Edits to an antibody against an Fe-S metabolism associated protein

The target was an Fe-S metabolism associated domain-containing protein from Pseudoclavibacter.

Target sequence (residues written without a prefix): MHDVTLPESLDLLREELLEVSPRDRLELLAEIGAELPGVDPGDAESFERVIECQSPVFFDVSLTPERRVHLRISVPPGAPMTRGFAAALVQGVDGQEPEALLRLPEDLPSALGLTDLVSPLRRSGMVALQARAKRQLLERLSAAGLS

Starting antibody Fv (heavy chain H: and light chain L:, each numbered sequentially): VH: EVQLVQSGPELKKPGASVKVSCKASGYDFLAYDINWVRQAPGQGLEWMGWIDTEESEPTYADDFKGRFVFSLDTSVSTAYLQISSLKAEDTAVYYCERGLNRENWGQGTLVTVSS VL: DIQVTQSPSSLSASVGDRVTITCITSTDEDNYINWYQQKPGKVPKLLISGANKLRPGVPSRFSGSGSGTDFTLTISSLQPEDVATYYCLQSGKKYDTFGQGTKVEIK

Modelled complex:
């Protein structure tokens, strides 16, 4: 129990990624991106942009009445590896307690075994998406405490 | 269905150039790398390198740095291999191959370099 | 500079024989081994991925094993349609390397 502890879906994904060749891990991640839920274009207009991504990536974090994370991410078709990472993040934290997002390893790409396989720019965008989602969640939690 | 369809055979003289195409269909072209493999007549398979289709970033095996150039036209889901200053020893079948388990191959393109 | 040594270079065996082909790599780091069959005039066909994962539709007489630097492809009972050249492919983080191939014939 001294390895990185991840939400179950992310831990299973890490195991699956480790079963393919290092170069194939990013391609497998891109295939998982097909499972990223769509976002209504009208809703996405009000989402926050991840400016560290070269592609126009948008996201929103909200809380359900049951105090569960609702994470929505819009990723354009031309960024399949970013879409795969976004899908993994959604699978791991959407519908979960806030702690599922708050306690994720700071560098999730590294925790998934993608270190050195992701270009610096692509990694920067992935880490930024994760960090920005955490920040929005903290803002939503603070706002809910005041109302 | 995943398909990689390559351009037809080429007959060239030494010193010329050739450009082999590999048109992909049936999948998200930007999600998978394209590898290039050479097989000279009667010889084994030789990995030439690959191109990252999302970043358009080629990587070449040591023996293929120089006269061999990988490129893409993502608007038509096509990868290219260009060989300049052709030599007789460049005579071979050239394959494109899609990443992830390396299971999907083009049909091969015979390039013959003869004076 | 990864070296991949495949042996034997060729072999001749009878129908029903057990055939083994070996692939030895110069490094034990990040080794991912595929095995391919190439019949005369055909494109290579993937038989085994990740050293030991039999691909769908490949006959069960084919199996792969090994770890570290030593990998083996086994045909448990050679059939006439198995006449081909077999290649291992080592995949690393940036580079792939084919073995030189093993030609299998029926005597």
């Amino acid at each position: 129990m001294h390895d990185v502890t991840l939400p179950e879906s992310l831990d299973l994904l890490r195991e699956e990624l480790l079963e393919v060749s290092p170069r194939d891990r990013l391609e497998l991640l891109a295939e998982i991106g097909a499972e990223l839920p769509g976002v209504d274009p009208g809703d996405a207009e009000s989402f926050e942009r991840v400016i560290e991504c070269q592609s126009p990536v948008f996201f929103d974090v909200s809380l359900t009445p049951e105090r569960r994370v609702h994470l929505r991410i819009s990723v354009p078709p031309g960024a399949p590896m970013t879409r795969g990472f976004a899908a993994a993040l959604v699978q791991g934290v959407d519908g979960q307690e806030p702690e599922a997002l708050l306690r994720l390893p700071e560098d999730l790409p590294s925790a998934l075994g993608l270190t050195d396989l992701v270009s610096p720019l692509r990694r920067s965008g992935m880490v930024a998406l994760q960090a920005r989602a955490k920040r929005q969640l903290l803002e939503r939690l603070s706002a809910a405490g005041l109302s | 269905e995943v398909q990689l369809v390559q351009s037809g055979p080429e007959l060239k003289k030494p010193g010329a150039s050739v450009k082999v195409s590999c048109k992909a269909s049936g999948y998200d072209f930007l999600a998978y790398d394209i590898n290039w493999v050479r097989q000279a007549p009667g010889q084994g398979l030789e990995w030439m390198g690959w191109i990252d289709t999302e970043e358009s970033e080629p990587t070449y095996a040591d023996d293929f740095k120089g006269r061999f150039v990988f490129s893409l036209d993502t608007s038509v889901s096509t990868a290219y291999l260009q060989i300049s200053s052709l030599k007789a020893e460049d005579t071979a079948v050239y394959y494109c191959e899609r990443g992830l388990n390396r299971e999907n191959w083009g049909q091969g393109t015979l390039v013959t370099v003869s004076s | 500079d990864i070296q991949v040594t495949q042996s034997p270079s060729s072999l001749s065996a009878s129908v029903g024989d057990r055939v083994t082909i070996t692939c030895i790599t110069s490094t034990d780091e990040d080794n991912y081994i595929n095995w391919y069959q190439q019949k005369p005039g055909k494109v290579p066909k993937l038989l085994i991925s990740g050293a030991n994962k039999l691909r769908p539709g490949v006959p069960s007489r084919f199996s792969g094993s090994g770890s570290g630097t030593d990998f083996t492809l086994t045909i448990s009972s050679l059939q006439p349609e198995d006449v081909a050249t077999y290649y291992c492919l080592q995949s690393g983080k940036k580079y792939d390397t084919f073995g030189q191939g093993t030609k299998v014939e029926i005597k």

All structures and effects on binding here were computed rather than measured, and they may be mistaken.

The first candidate, H:Asp33Asn in CDR-H1, was predicted to strengthen binding. The aspartate had made a backbone hydrogen bond to the target's Glu27, but it also held one negative charge close to another. Asparagine kept the bond and settled against Glu27, although H:Leu100 lost its packing on Asp24. Exchanging a carboxylate for a similarly sized amide probably relieved the repulsion. This became the running best.

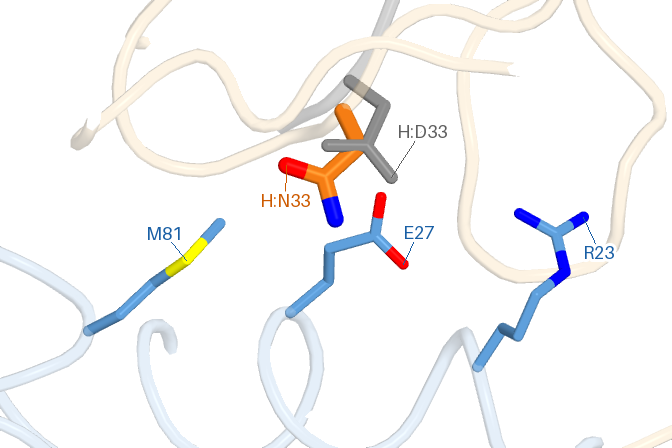
H:Asp33Asn with Arg23, Glu27 and Met81, showing the old side chain in gray, the new one in orange and target residues in blue. Only one of the repeated predictions is pictured each time, with dashes for its possible hydrogen bonds; the discussion ignores those that don't recur across predictions.

L:Tyr95Leu, in CDR-L3, left predicted binding about the same. Both side chains only grazed Arg23, so the ring and hydroxyl seemed to contribute little. H:Leu100 regained its contact with Asp24 without apparent benefit, and the edit was not kept.

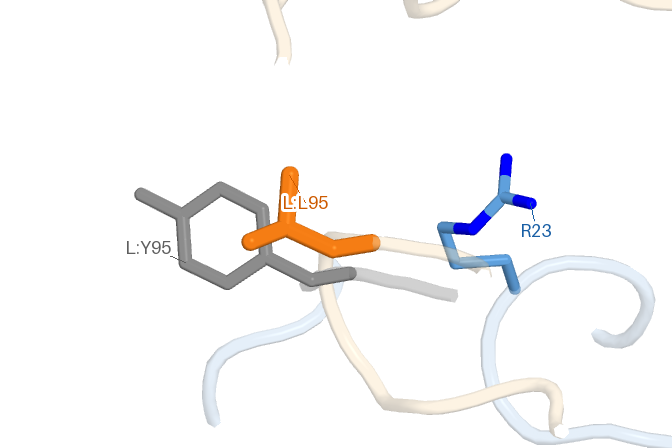
L:Tyr95Leu beside Arg23.

A candidate combining H:Asp52His, L:Gly92Leu and L:Asp96Tyr was far inferior by the score. H:Asp52 had formed a salt bridge with Arg122 and L:Asp96 another with Arg23, while L:Gly92 lay at the fringe of Pro22 and Arg23. The variant could not be placed reliably on the target. Losing two charge pairs or adding bulk at a glycine could explain this, but the effects could not be separated. All three edits were dropped.

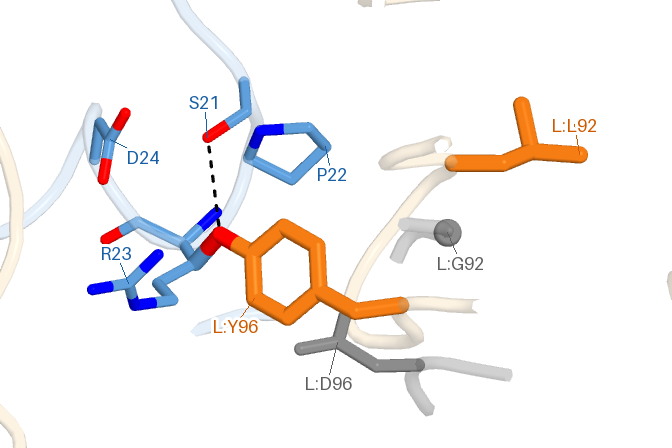
L:Asp96Tyr and L:Gly92Leu with Ser21, Pro22, Arg23 and Asp24.

H:Glu54Ile, in CDR-H2, was predicted to weaken binding greatly and was discarded. The glutamate had rested against Ala79, Pro80 and Met81, hydrogen-bonded to Thr82 and the Met81 backbone, and paired with Arg122. With isoleucine, no dependable arrangement of the complex emerged. A hydrocarbon side chain can supply packing but neither hydrogen bonds nor charge, which suggested that the carboxylate mattered here.

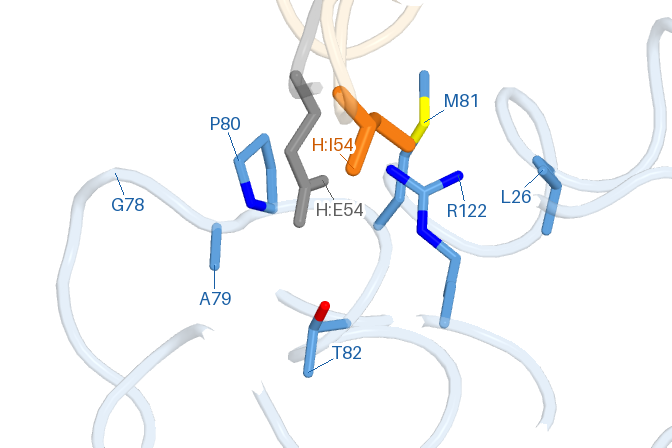
H:Glu54Ile laid onto the earlier design's pose, with Gly78 through Thr82 and Arg122.

With L:Tyr95Ile, the score showed no real change, and the running best stood. Isoleucine brushed Arg23 as lightly as tyrosine and leucine had. Three different shapes giving similar results pointed to a peripheral position.

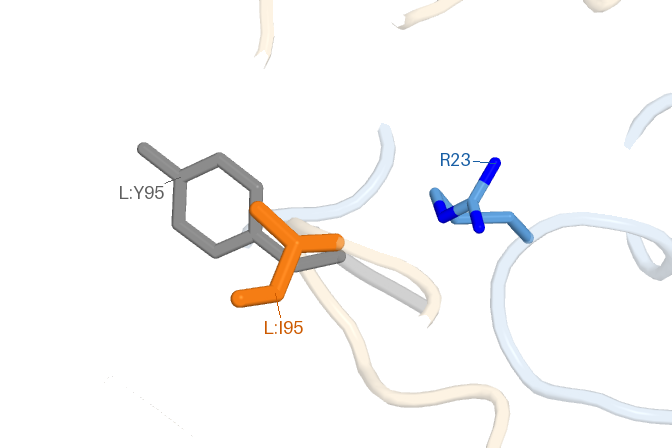
L:Tyr95Ile beside Arg23.

H:Asn33Val brought a large predicted weakening of binding. Valine retained the backbone hydrogen bond to Glu27 but no longer packed against it, and H:Leu100 traded its backbone bond to Asp24 for a packing contact. Valine is as neutral as asparagine, so lack of charge was evidently not enough. The site probably favored a polar side chain able to donate a hydrogen bond, and asparagine stayed.

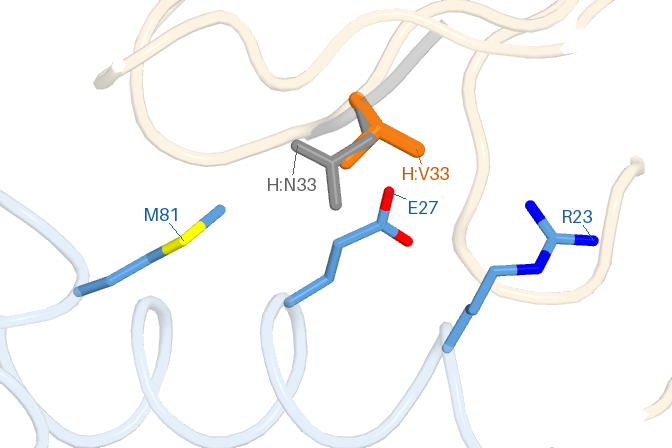
H:Asn33Val with Arg23, Glu27 and Met81.

Together, H:Tyr32Leu, H:Asn35Ser and H:Glu55Tyr made a candidate that was much inferior by the score. H:Tyr32 had lain against Glu27 and Glu31 and hydrogen-bonded to the latter, and H:Asn35 had bonded to Arg23. H:Glu55 had made a hydrogen bond to Ser119 and a salt bridge to Arg122. The model found no trustworthy placement for the variant. Each edit altered a polar partner of the target, so none could be singled out, and none was kept.

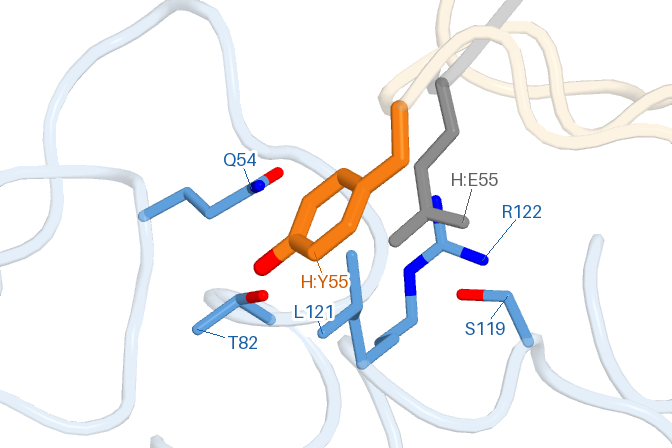
H:Glu55Tyr with Gln54, Thr82, Ser119, Leu121 and Arg122.

H:Asp52Trp, in CDR-H2, made little difference to predicted binding. The salt bridge to Arg122 disappeared, while the indole ring reached Leu26 and Val118, and H:Leu100 picked up contact with Asp24. New hydrophobic packing may have offset the lost charge pair, particularly as H:Glu54 and H:Glu55 remained available to Arg122. The running best retained its aspartate.

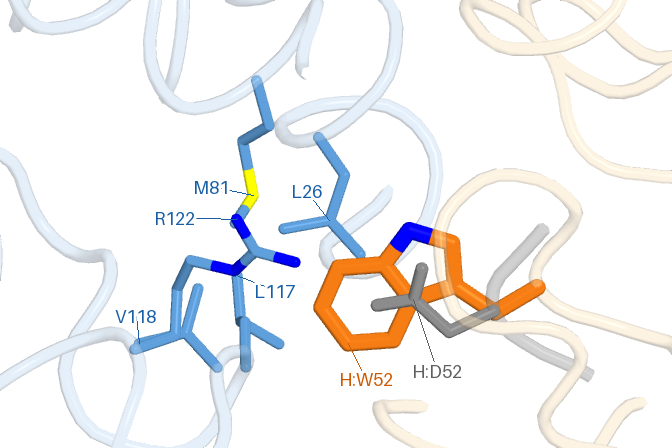
H:Asp52Trp with Leu26, Met81, Leu117, Val118 and Arg122.

Next door, H:Thr53Tyr was predicted to weaken binding severely and was set aside. Threonine had made no consistent contact with the target, yet the tyrosine variant had no reliable binding position. Lost contacts could not explain this. The large ring may have crowded the interface or distorted the loop carrying H:Glu54 and H:Glu55.

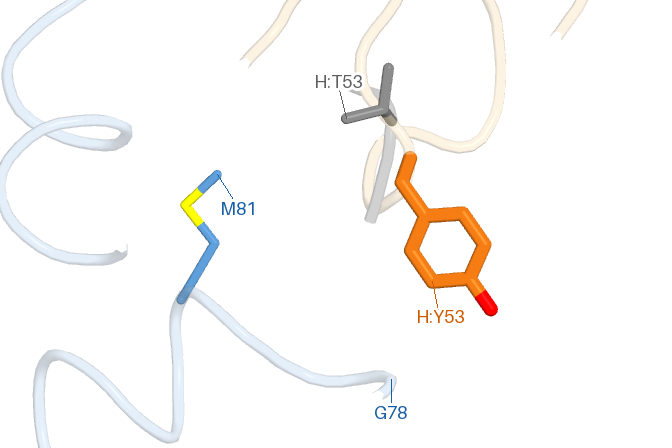
H:Thr53Tyr with Gly78 and Met81.

The score rated the combination of H:Leu100Ile, L:Tyr32Arg and L:Asp96Ser far inferior, and it went no further. In CDR-H3, H:Leu100 had made backbone hydrogen bonds to Asp24 and Glu27 and nestled against Glu27, Leu28 and Glu31. L:Tyr32 had covered Glu19 through Ser21 and bonded to the Glu19 backbone, while L:Asp96 had paired with Arg23. How the variant would sit was left uncertain. Altered branching, a lost ring and a lost salt bridge were all possible causes.

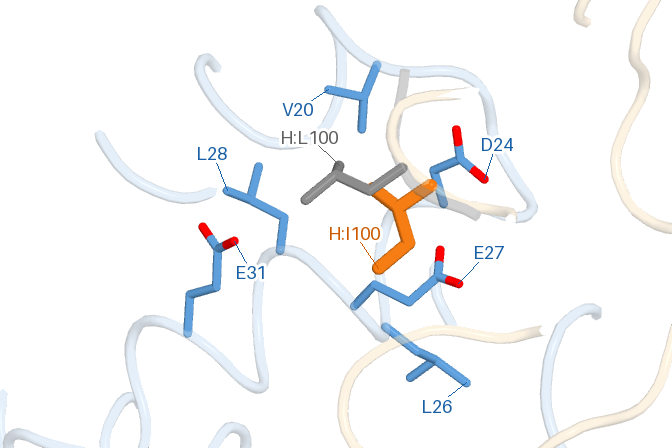
H:Leu100Ile laid onto the earlier design's pose, with Val20, Asp24, Leu26, Glu27, Leu28 and Glu31.

L:Lys93His, in CDR-L3, was superior by the score and became the running best. Lysine had touched Pro22 and formed a salt bridge with Asp116, whereas histidine merely skimmed Arg23. Meanwhile L:Tyr32 left Glu19, gained hydrogen bonds to Arg25 and the Leu18 backbone, and came to rest on Pro22. H:Asn101 lost its backbone bond to Asp24. The benefit may have been indirect, with removal of the long, charged lysine letting the light chain settle differently.

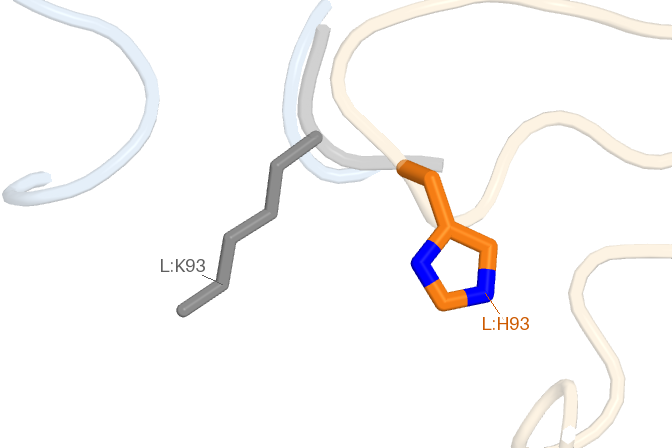
L:Lys93His, with the old binder laid onto the new pose and no target residue near enough to be drawn.

Introducing H:Tyr32Arg, H:Glu54Tyr and H:Arg102His at once was predicted to weaken binding sharply. The original residues had provided, respectively, a ring against Glu27 and Glu31, the polar network around Met81, Thr82 and Arg122, and a salt bridge to Asp24. H:Arg102 had also sat near the like-charged Arg23, but any relief of that repulsion did not rescue the candidate, which lacked a credible pose. The result agreed with the earlier loss of H:Glu54 without isolating it, and the edits were dropped.

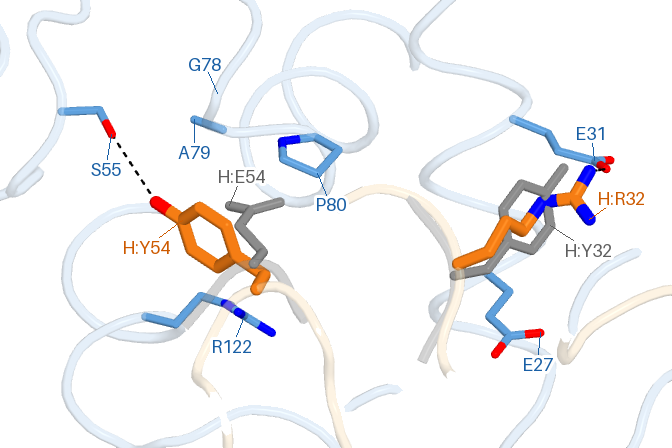
H:Glu54Tyr and H:Tyr32Arg with Glu27, Glu31, Gly78 through Pro80 and Arg122.

The candidate carrying H:Asp28Asn, H:Ala31Val and L:Ala51Lys was predicted to strengthen binding. H:Asn28 gave up the aspartate's faint contact with Pro80. H:Val31 kept the alanine's contact with Pro80 and also reached Ala30 and Glu31. In CDR-L2, L:Lys51 lay against Glu19, where alanine had made no steady contact. Elsewhere, L:Tyr32 gained packing on Leu18 and L:His93 on Pro22 and Leu117. H:Trp47 lost contact with Arg23, and H:Glu54 lost its Met81 packing and Thr82 bond. Fuller packing and a more positive charge facing an acidic surface were both plausible reasons, but no single edit could be credited. All three entered the running best.

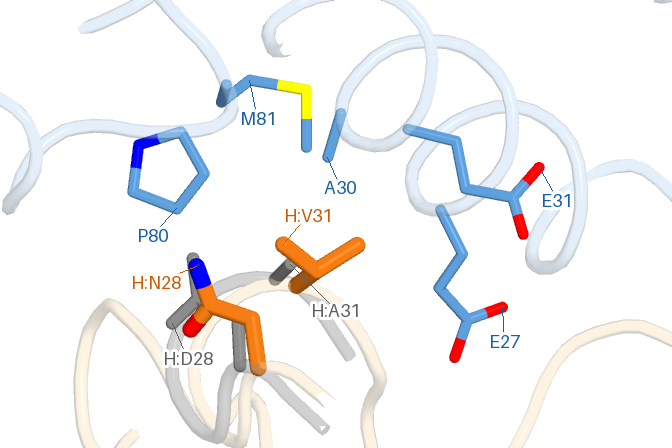
H:Ala31Val and H:Asp28Asn with Glu27, Ala30, Glu31, Pro80 and Met81.

On its own, L:Tyr32Arg in CDR-L1 proved far inferior by the score. Arginine preserved the bond to the Leu18 backbone and the contacts with Val20 and Ser21, but lost the packing on Leu18 and Pro22. In place of a hydrogen bond to Arg25, it put a positive charge beside that residue. Repulsion and the missing flat ring probably both hurt, and tyrosine was retained.

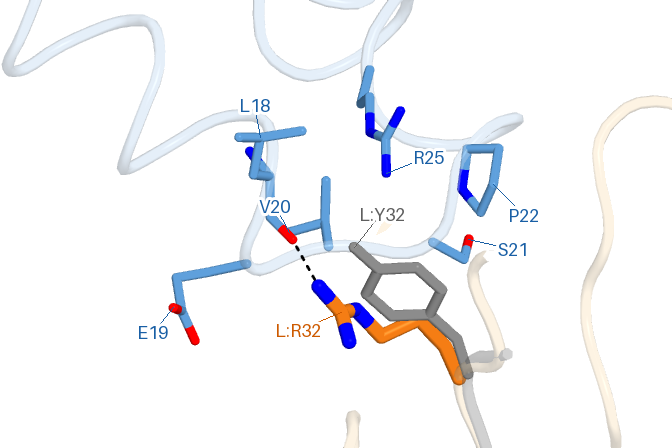
L:Tyr32Arg with Leu18 through Pro22 and Arg25.

Predicted binding was essentially unchanged by H:Asn101Tyr in CDR-H3. Asparagine had scarcely reached Asp24, whereas the tyrosine packed on Val20 and made a backbone hydrogen bond to Asp24. H:Arg102 also gained a bond to Ser21. The contacts did not explain why these additions brought no benefit, and the edit was not adopted.

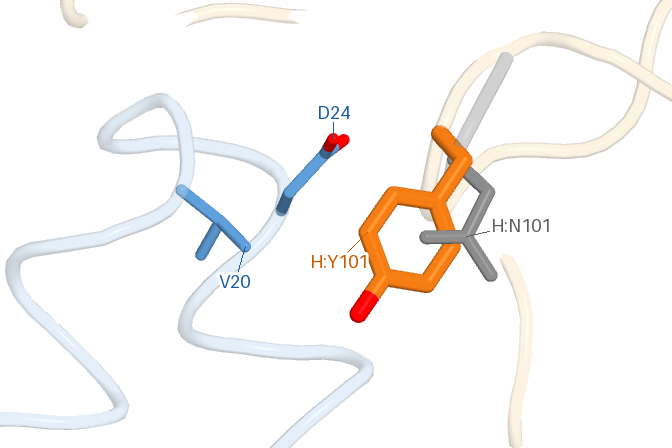
H:Asn101Tyr with Val20 and Asp24.

L:Ser91Tyr, in CDR-L3, was predicted to weaken binding. Serine had sat at the edge of Ser21 and Pro22, and tyrosine made firmer contact with Ser21. However, L:Tyr32 lost its bond to the Leu18 backbone and its packing on Leu18 and Pro22. The new ring seemed to gain its contact at the expense of a more useful residue, so serine stayed.

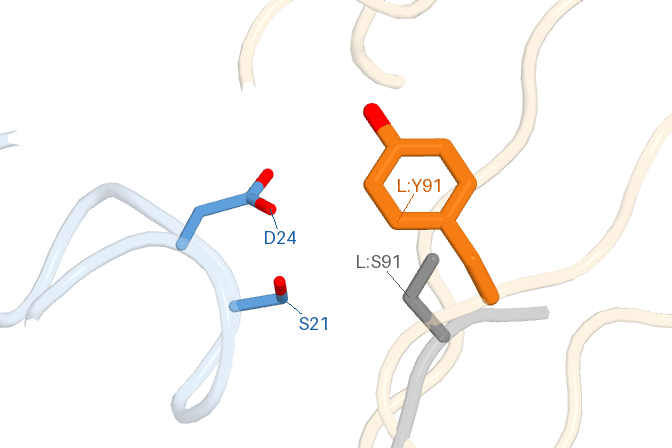
L:Ser91Tyr with Ser21 and Asp24.

L:His93Ala was neither superior nor inferior by the score, leaving the running best in place. Histidine had packed on Pro22 and Leu117, while alanine only glanced off these and Arg23. That supported the idea that the earlier gain at this position came from removing lysine more than from adding histidine.

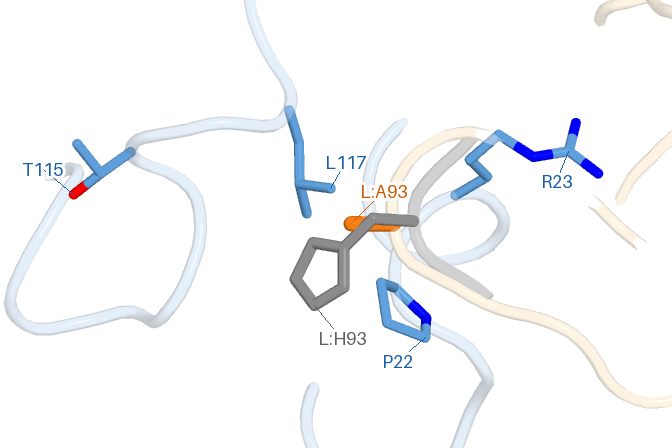
L:His93Ala with Pro22, Arg23, Thr115 and Leu117.

The best design overall carried H:Asp28Asn, H:Ala31Val, H:Asp33Asn, L:Ala51Lys and L:Lys93His. It was far superior to the start by the score, and its interface was modelled with confidence.

Final sequence: VH: EVQLVQSGPELKKPGASVKVSCKASGYNFLVYNINWVRQAPGQGLEWMGWIDTEESEPTYADDFKGRFVFSLDTSVSTAYLQISSLKAEDTAVYYCERGLNRENWGQGTLVTVSS VL: DIQVTQSPSSLSASVGDRVTITCITSTDEDNYINWYQQKPGKVPKLLISGKNKLRPGVPSRFSGSGSGTDFTLTISSLQPEDVATYYCLQSGHKYDTFGQGTKVEIK

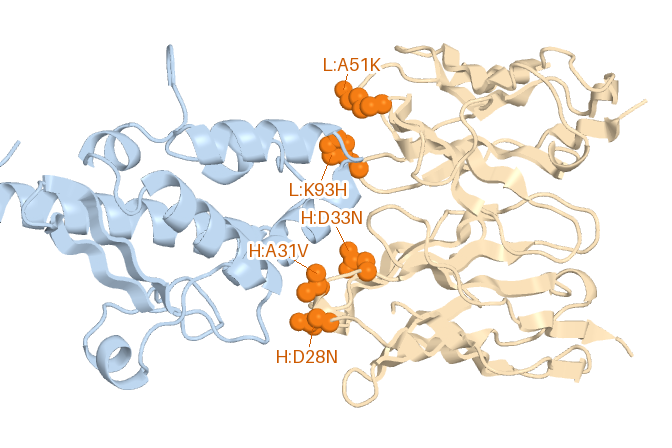
The final complex, with the target in pale blue, the binder in pale orange and side chains that differ from the start as orange spheres.

Against this target, the predictions favored a binder that met the acidic helix face at Asp24, Glu27 and Glu31 with H:Tyr32, H:Leu100, H:Arg102 and a neutral, polar H:Asn33. They favored carboxylates toward the arginines, with H:Glu54 and H:Glu55 at Arg122 and L:Asp96 at Arg23, and an aromatic hydrogen-bonding residue, L:Tyr32, across Leu18 to Arg25. Single edits supported H:Asn33, H:Glu54 and L:Tyr32 most directly, while the others were changed only in groups. H:Val31 near Pro80 and L:Lys51 near Glu19 likewise helped as part of a set.

The predictions argued against an acid or valine at H:33, isoleucine at H:54, arginine at L:32, lysine at L:93, and bulky rings at H:53 or L:91. Positions H:52, H:101 and L:95 tolerated the replacements tried without gain. Overall, the predictions favored matching local charge and preserving the fit of neighboring residues over simply adding contacts.